A protein surface that mixes charged side chains, exposed backbone and nonpolar patches is a demanding one to bind. Polar groups lose their water when covered and need new partners, while the nonpolar groups beside them need a close fit. A nanobody faced this problem on the Stage 0 sporulation protein A homolog of Symbiobacterium thermophilum, at a site formed by strands, flanking helices and loops. Structures and outcomes alike were computed, not measured, so every verdict on binding is a prediction.

Target sequence: MAKIRVLVVDDHALVRTGLTKILSAQTDIEVIGEAESGNEARSLARSMPFDVMVLDISMPDLNGLQVAESLRREGCSGRIVFLSMYNKESFIFRALEAGALGYVSKSAPSDEVLRAVRWAHQGRIYLSPDSSTHIVAEY

Starting nanobody: EVQLVESGGGVVQPGGSLRLSCVASRITLSTSNVAWYRQTPGNQRDWLATITSSGGTFYADSVKGRFTVSRDNAKNTVYLQMNSLRPEDTALYYCRDITNSYWGQGTLVTVSS

Structure prediction before any mutation:
Amino acid sequence: MAKIRVLVVDDHALVRTGLTKILSAQTDIEVIGEAESGNEARSLARSMPFDVMVLDISMPDLNGLQVAESLRREGCSGRIVFLSMYNKESFIFRALEAGALGYVSKSAPSDEVLRAVRWAHQGRIYLSPDSSTHIVAEY
Amino acid sequence: EVQLVESGGGVVQPGGSLRLSCVASRITLSTSNVAWYRQTPGNQRDWLATITSSGGTFYADSVKGRFTVSRDNAKNTVYLQMNSLRPEDTALYYCRDITNSYWGQGTLVTVSS
């Protein structure tokens, strides 16, 4: 069975390295690229077929929401799962409007990231429990 | 201790060719996704090419058609064949074992007339 091809994007080296190790340990997932900036993330995404991008929102050059919007505008078929320290309703709705299929707290257990990646690959939306509270309140 | 060692860098005229090598010790590259990056002073590293553990190859637009990444599992080595080199290809070139999370030390490529 083909592995889920994942790109990992985060400007914090320890977070990026940790995510890559956790994801690469799974038999159904492989990390095929890493980026430390929004501009590098766009370069990878244009050049490599990927299934899921795990994308930090807070980056200094081009934030993750801008990256997701740009890729959607360009017709990129890969799915987006955001990682964020922010759990505010406005960020969650902006992420969904940008077409993301996942929004996960950086403080969440690592199994939530794994689930979000697998759900996004299936075309399903995953929100961390704290994030889903905001969605329920809106709907 | 794990090491990735790049070699094959040097000075070459525009239009020339070089082959870079990335040799691993204490880890096996055959099961790794391996990428090449380059970096100029004052800039972030730029992704160039990836060869996956299954043998798929992918390239950044700036090098597509000129660079070829390949693997020799018997020698525990990944190569970057660089053809039609241009002055803008001048950089430090790094090998990245993505799967095991190691960087090489870099090899310098200078393209000048």
């Amino acid at each position: 069975m083909a592995k889920i091809r994942v790109l990992v994007v985060d400007d914090h080296a320890l977070v990026r390295t940790g995510l890559t190790k956790i994801l690469s340990a799974q038999t159904d997932i492989e990390v095929i690229g890493e980026a430390e900036s929004g501009n590098e993330a766009r370069s990878l995404a244009r050049s490599m077929p990927f299934d899921v991008m795990v994308l930090d929102i807070s980056m200094p050059d081009l934030n993750g929401l801008q990256v997701a919007e740009s890729l959607r505008r360009e017709g990129c078929s890969g799915r987006i799962v955001f990682l964020s320290m922010y759990n505010k309703e406005s960020f969650i709705f902006r992420a969904l409007e940008a077409g993301a299929l996942g929004y996960v707290s950086k403080s969440a257990p690592s199994d939530e990231v794994l689930r979000a990646v697998r759900w996004a690959h299936q075309g399903r939306i995953y929100l961390s429990p704290d994030s889903s509270t905001h969605i329920v309140a809106e709907y | 201790e794990v090491q990735l060692v790049e070699s094959g860098g040097g000075v070459v005229q525009p239009g020339g060719s070089l082959r870079l090598s990335c040799v691993a010790s204490r880890i096996t590259l055959s099961t790794s996704n391996v990428a090449w990056y380059r970096q100029t002073p004052g800039n972030q590293r730029d992704w160039l090419a990836t060869i996956t553990s299954s043998g798929g190859t992918f390239y950044a637009d700036s090098v597509k058609g000129r660079f070829t990444v390949s693997r020799d599992n018997a020698k525990n080595t990944v190569y970057l064949q660089m053809n039609s080199l241009r002055p803008e290809d001048t950089a430090l070139y790094y090998c990245r074992d993505i799967t095991n999370s190691y960087w090489g030390q870099g090899t310098l490529v200078t393209v000048s007339s």

Residues are numbered sequentially along each chain, not by an antibody scheme. At the outset, the binder's N33 in CDR1 hydrogen-bonded to target E30 and the backbone of target V31. Its framework Y37 bonded to the backbone of target E34, and its framework W47 lay against target L44, S47 and M48. In CDR2, T50 rested on target M48, and F58 on target M48 and P49. In CDR3, R96 formed a salt bridge with target E34, while I98 leaned on target V31 and E34. Each step swapped binder residues in the working design, the highest-ranked sequence up to that point, and was compared with it.

The first step combined T52→W in CDR2 with N100→E in CDR3, and predicted binding was much weaker. Binder T52 had only grazed target I32, and binder N100 target K21. A glutamate near a lysine might seem attractive, but the variant could not be placed reliably on the target. The bulky indole may have lacked room, although the two swaps could not be judged separately.

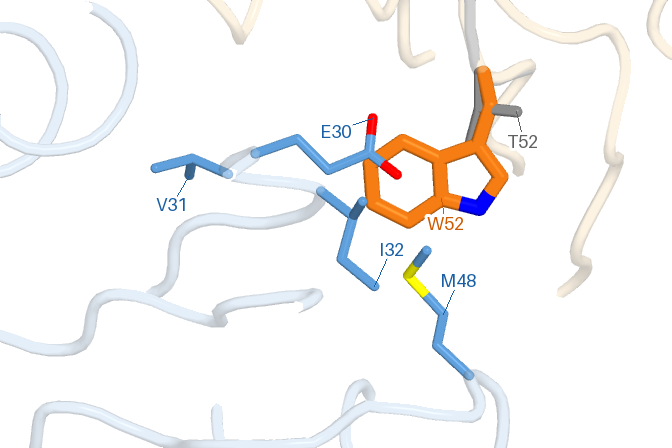
T52→W laid onto the earlier pose near target E30, V31, I32 and M48, with the old side chain gray, the new one orange and target residues blue. In every panel, a dashed line is a polar contact in that particular model; the description keeps to bonds found in a majority of the models.

In step two, N33→R and R96→Y together were expected to reduce affinity sharply. The binder gave up both the amide that bonded to target E30 and V31 and the positive charge that paired with target E34. Tyrosine cannot form a salt bridge, and arginine is much longer than asparagine. Either change could explain why no dependable complex emerged.

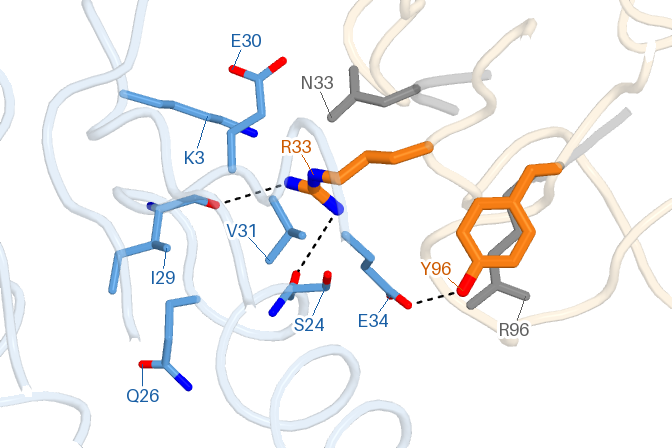
N33→R and R96→Y, with target residues including E30, V31 and E34.

Step three, F58→L with S101→V in CDR3, ranked worse. Binder F58 had covered target M48 and P49, whereas binder S101 lay at the fringe of target T17 and K21. Leucine offers no flat ring, and valine no hydroxyl for polar neighbors, but the variant's position was too uncertain to show which loss mattered.

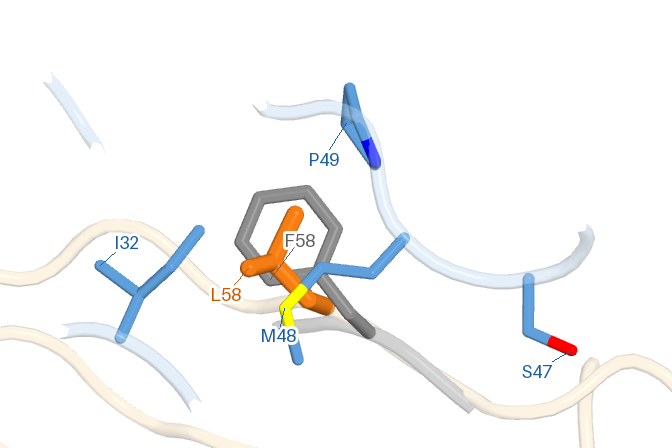
F58→L beside target I32, S47, M48 and P49.

The variant in step four, carrying S53→G in CDR2 and T99→R in CDR3, was expected to be a much weaker binder. Binder S53 had brushed target E30, and binder T99 target S24. Such faint contacts did not explain so large a decline, and no trustworthy pose was found. A looser loop from glycine or crowding from arginine were both possible.

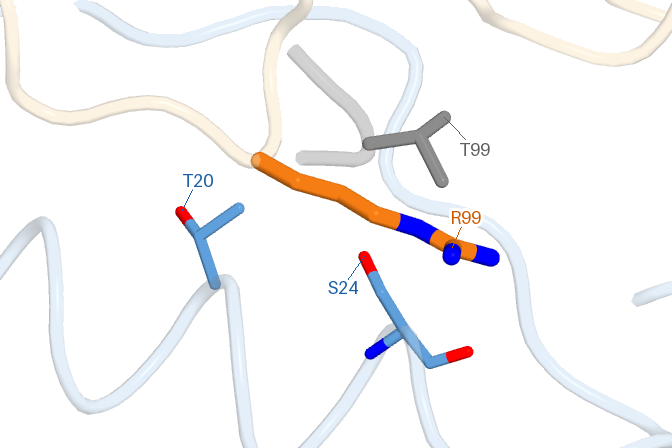
T99→R laid onto the earlier pose near target T20 and S24.

Step five made the single swap F58→Y, which was computed to be favorable. The binder shifted, and the ring moved from target M48 and P49 to target R5, E30 and I32, forming a hydrogen bond with E30. Tyrosine keeps the aromatic face and adds a hydroxyl, which plausibly suited a spot where a nonpolar residue sits among charges. Elsewhere, binder W47 reached target P49, binder T52 bonded to target E30, and binder R96 gained a salt bridge with target E36, while binder Y37 lost its backbone bond to target E34. This variant became the working design.

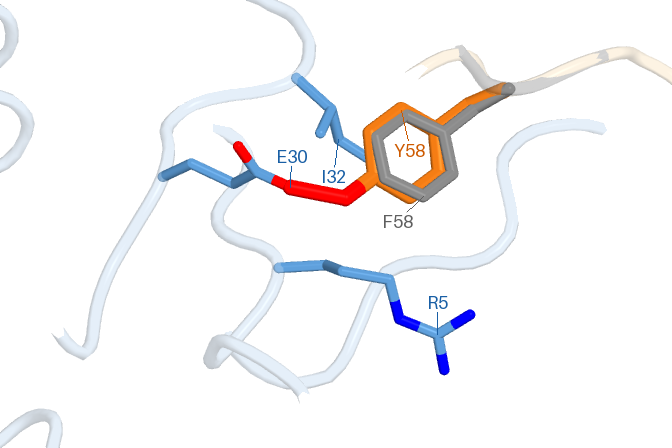
F58→Y with target R5, E30 and I32, the old binder laid onto the new pose.

With T50→E and S101→H in step six, the design ranked far worse. In the shifted pose, binder T50 had lain against target I32 and bonded to its backbone, and binder S101 had bonded to target R16 and E34. Both small hydroxyl side chains gave way to larger ones, and no reliable arrangement was found. Glutamate may have been especially awkward, since it brought a negative charge toward an already acidic strand region.

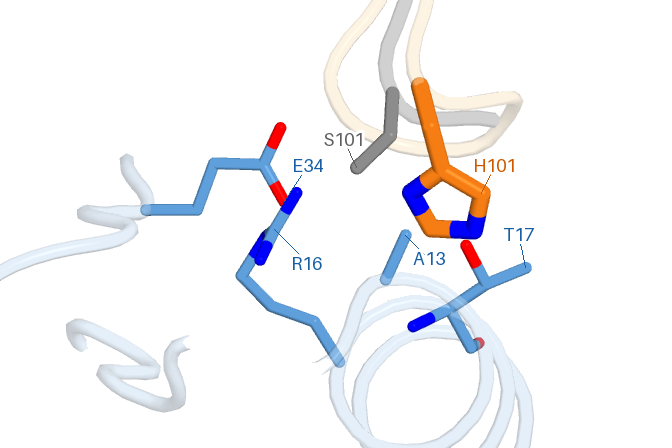
S101→H laid onto the earlier pose near target A13, R16, T17 and E34.

Step seven paired T50→W with T99→H and was computed to be strongly unfavorable. Binder T99 had by then settled against target T20 and K21, so both threonines were in contact with the target. Rings probably fitted poorly in one or both spaces, though the new contacts could not be established.

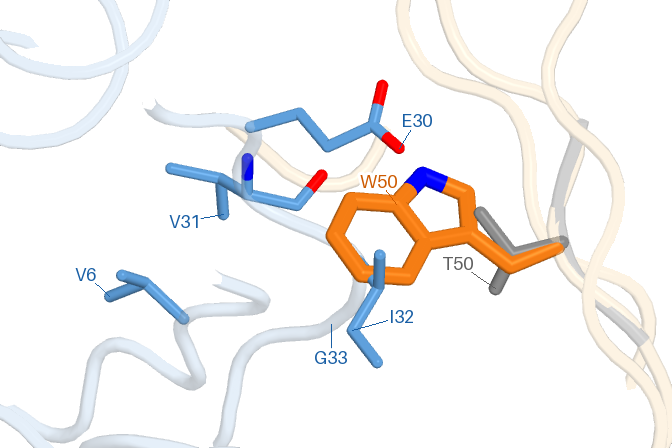
T50→W laid onto the earlier pose beside target V31, I32 and G33.

In step eight, S101→Q alone was expected to reduce affinity. Serine had bonded to target R16 and E34; glutamine bonded to target T17 and E34 and rested against target T17 and T20. The binder moved as well. Its Y37 regained the backbone bond to target E34, and its T50 and Y58 met target M48, but its W47 left target P49 and its T50 lost both the backbone bond and the close fit at target I32. The longer side chain may have made its own contacts at the expense of better ones elsewhere.

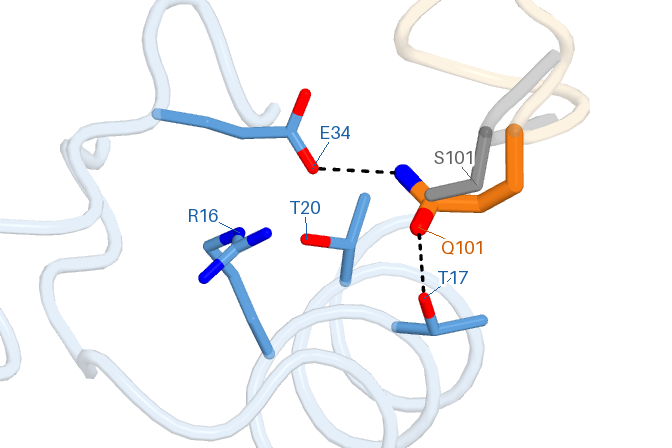
S101→Q with target R16, T17, T20 and E34, the old binder laid onto the new pose.

Step nine joined T50→W to S101→Y, and predicted binding was far weaker. Large aromatic groups replaced the binder's small hydrogen-bonding side chains at target I32 and at target R16 and E34, leaving the pose unresolved. The shared tryptophan was a natural suspect here and in step seven, but it was never tested alone.

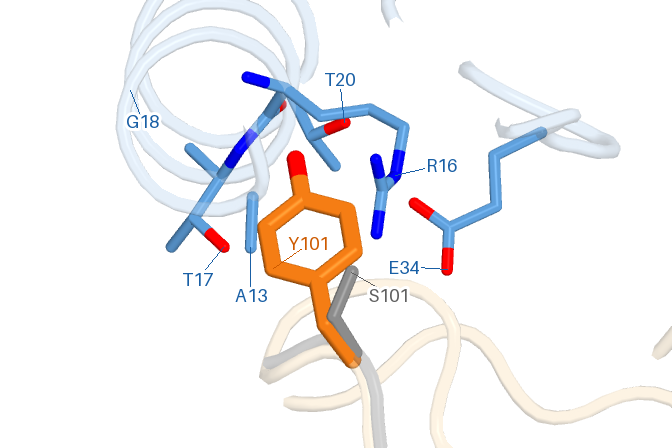
S101→Y laid onto the earlier pose near target R16, T17, T20 and E34.

Y58→A, the only swap in step ten, ranked much worse. Alanine removed both the ring that lay against target R5, E30 and I32 and the hydroxyl that could bond to E30, and the binder no longer had a well-defined place on the target. Because nothing else changed, this was direct evidence that the predicted interface depended on the tyrosine.

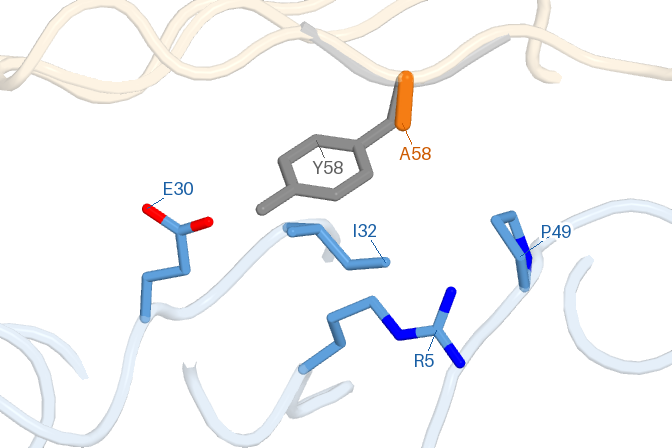
Y58→A laid onto the earlier pose near target R5, E30, I32 and P49.

In step eleven, two CDR2 swaps, T50→V and S54→M, were expected to reduce affinity greatly. Valine has nearly the shape of threonine but lacks the hydroxyl for bonding to the backbone of target I32. Methionine likewise could not reproduce the bond from binder S54 to target E30. No credible pose remained, which suggested that at least one of these hydroxyls mattered.

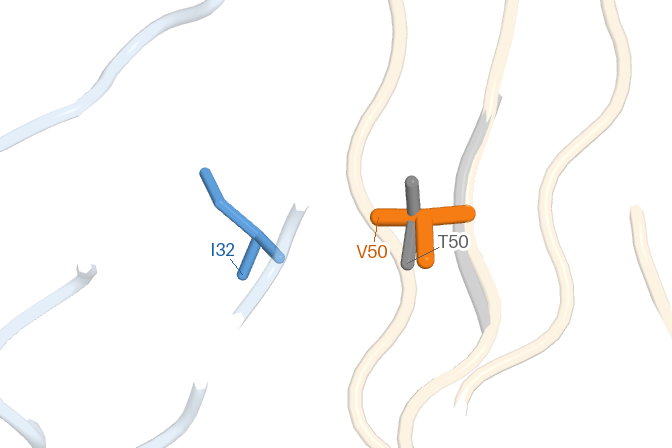
T50→V laid onto the earlier pose beside target I32.

Step twelve, T50→A with S101→Q, gave a variant expected to be a weaker binder. It lost the threonine that engaged target I32 and the serine that bonded to target R16 and E34. Glutamine alone had also ranked worse, but had kept a defined pose. Adding alanine left the pose uncertain, hinting that binder T50 helped to seat the nanobody.

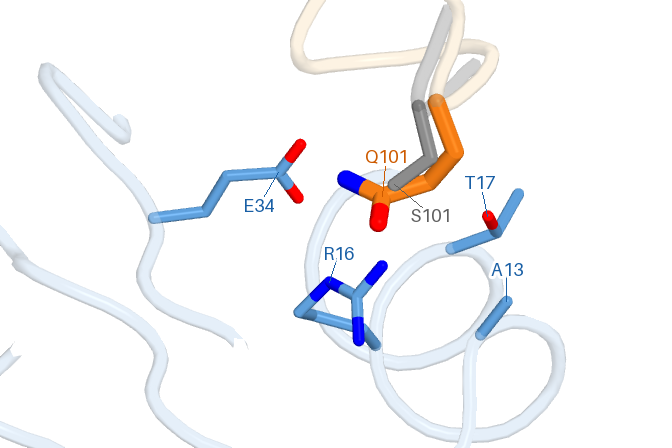
S101→Q laid onto the earlier pose near target A13, R16, T17 and E34.

Step thirteen made T31→L and N33→A in CDR1, and predicted binding was stronger. Binder position 31 had no lasting contact with the target before or after. At binder position 33, a hydrogen bond to the backbone of target V31 gave way to a methyl group resting against target E30. The pose shifted, and binder S53 bonded to target E30 through both backbone and side chain. Binder T52 traded its bond to target E30 for contact with target I32, while binder T50 eased away from that side chain and binder W47 left target P49. The smaller alanine may have let CDR2 settle differently, though leucine could have contributed indirectly. Both swaps entered the working design.

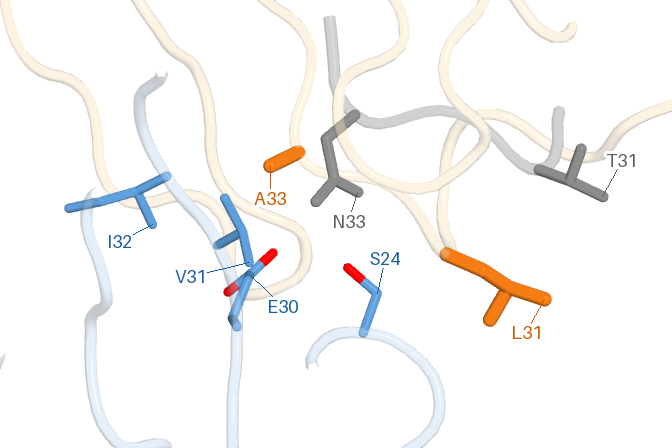
N33→A and T31→L, with target S24, E30, V31 and I32.

In step fourteen, G56→V in CDR2 and S101→Q were expected to enhance affinity greatly. Binder S101 had by now only skimmed target T17 and T20. Glutamine reached across to bond with target T17 and E34 and lay along the helix at target T17, T20 and K21, while binder Y58 gained contact with target I32. Unlike in step eight, the serine had no hydrogen bonds to the target to give up, which may explain the different result. Neither glycine nor valine at binder position 56 touched the target consistently, but valine could have stiffened the loop, so the credit belonged to the pair. Both were carried forward.

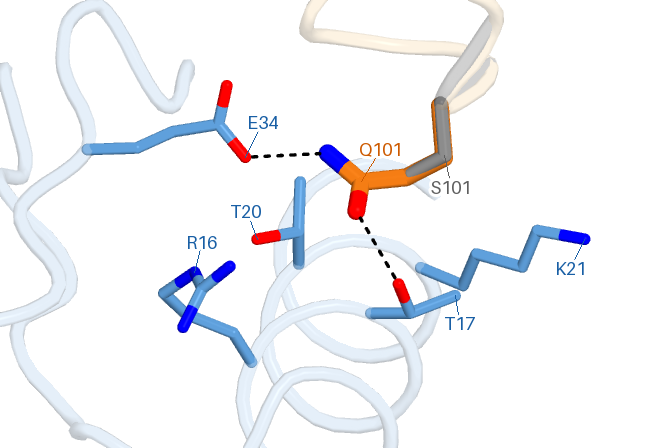
S101→Q with target R16, T17, T20, K21 and E34.

The swaps of step fifteen, T52→N and R96→H, were computed to be unfavorable. Binder T52 had been at the edge of target E30 and I32, and asparagine made closer contact and a hydrogen bond with E30. At binder position 96, however, the salt bridge to target E34 became only a hydrogen bond. Histidine is shorter than arginine and mostly uncharged at neutral pH, so the lost ion pair was the likelier cause.

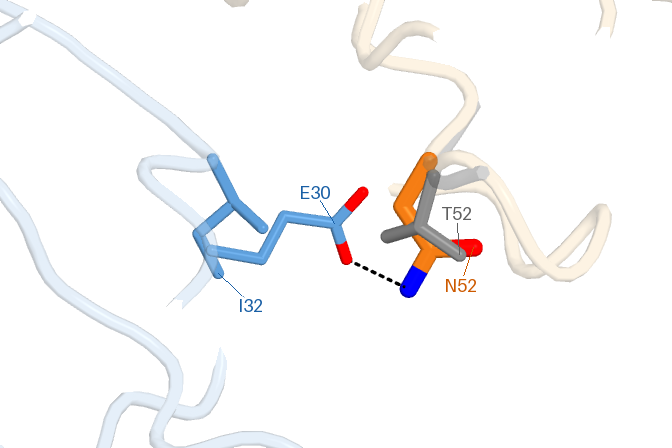
T52→N beside target E30 and I32.

Step sixteen combined Y58→W with N100→S and ranked far worse. Binder Y58 had by this stage bonded to target R5 while covering target I32, M48 and P49. Tryptophan kept that cover but lost the bond, and serine, like asparagine, hardly reached target K21. Binder T99 gained contact with target S24, but binder A33 left target E30, binder T50 lost its backbone bond to target I32, and binder I98 lost touch with I32 too. The larger ring probably disturbed the fit of its neighbors, although it was not tested alone.

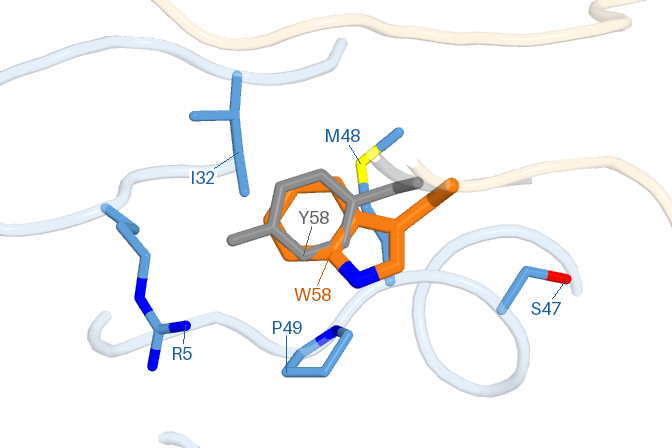
Y58→W with target R5, I32, S47, M48 and P49.

The best design overall was the one from step fourteen, carrying T31→L, N33→A, G56→V, F58→Y and S101→Q. It was expected to be a much stronger binder than the starting nanobody, and its interface was predicted with confidence.

Final nanobody: EVQLVESGGGVVQPGGSLRLSCVASRITLSLSAVAWYRQTPGNQRDWLATITSSGVTYYADSVKGRFTVSRDNAKNTVYLQMNSLRPEDTALYYCRDITNQYWGQGTLVTVSS

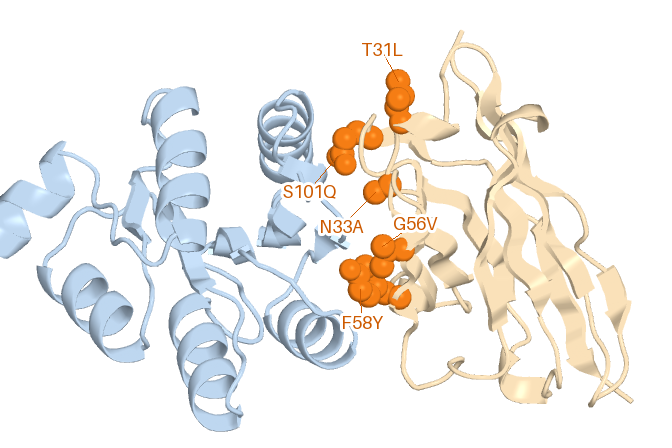
The whole final complex, with the target pale blue, the binder pale orange and side chains that differ from the start as orange spheres.

For this target, the predictions favored side chains that combined a close fit with a well-placed polar group. The clearest case was tyrosine at binder position 58, covering target I32, M48 and P49 while bonding to target R5. They also favored keeping threonine at binder position 50 for the backbone of target I32, and arginine at binder position 96 for the charge of target E34, though both were only ever changed alongside other residues. Binder S53 and the small A33 met target E30, and binder I98 covered target V31, I32 and E34. From the framework, W47 lay on target L44, S47 and M48, and Q44 on target E36. Glutamine at binder position 101 linked target T17 and E34, but was favored only in the company of binder L31, A33 and V56.

The predictions disfavored stripping the ring from binder position 58, and also went against variants that enlarged it, put aromatic bulk at binder positions 50, 52, 99 or 101, or replaced hydrogen-bonding hydroxyls in CDR2 with nonpolar groups. A new contact was not enough to improve predicted binding when the rest of the interface lost its fit.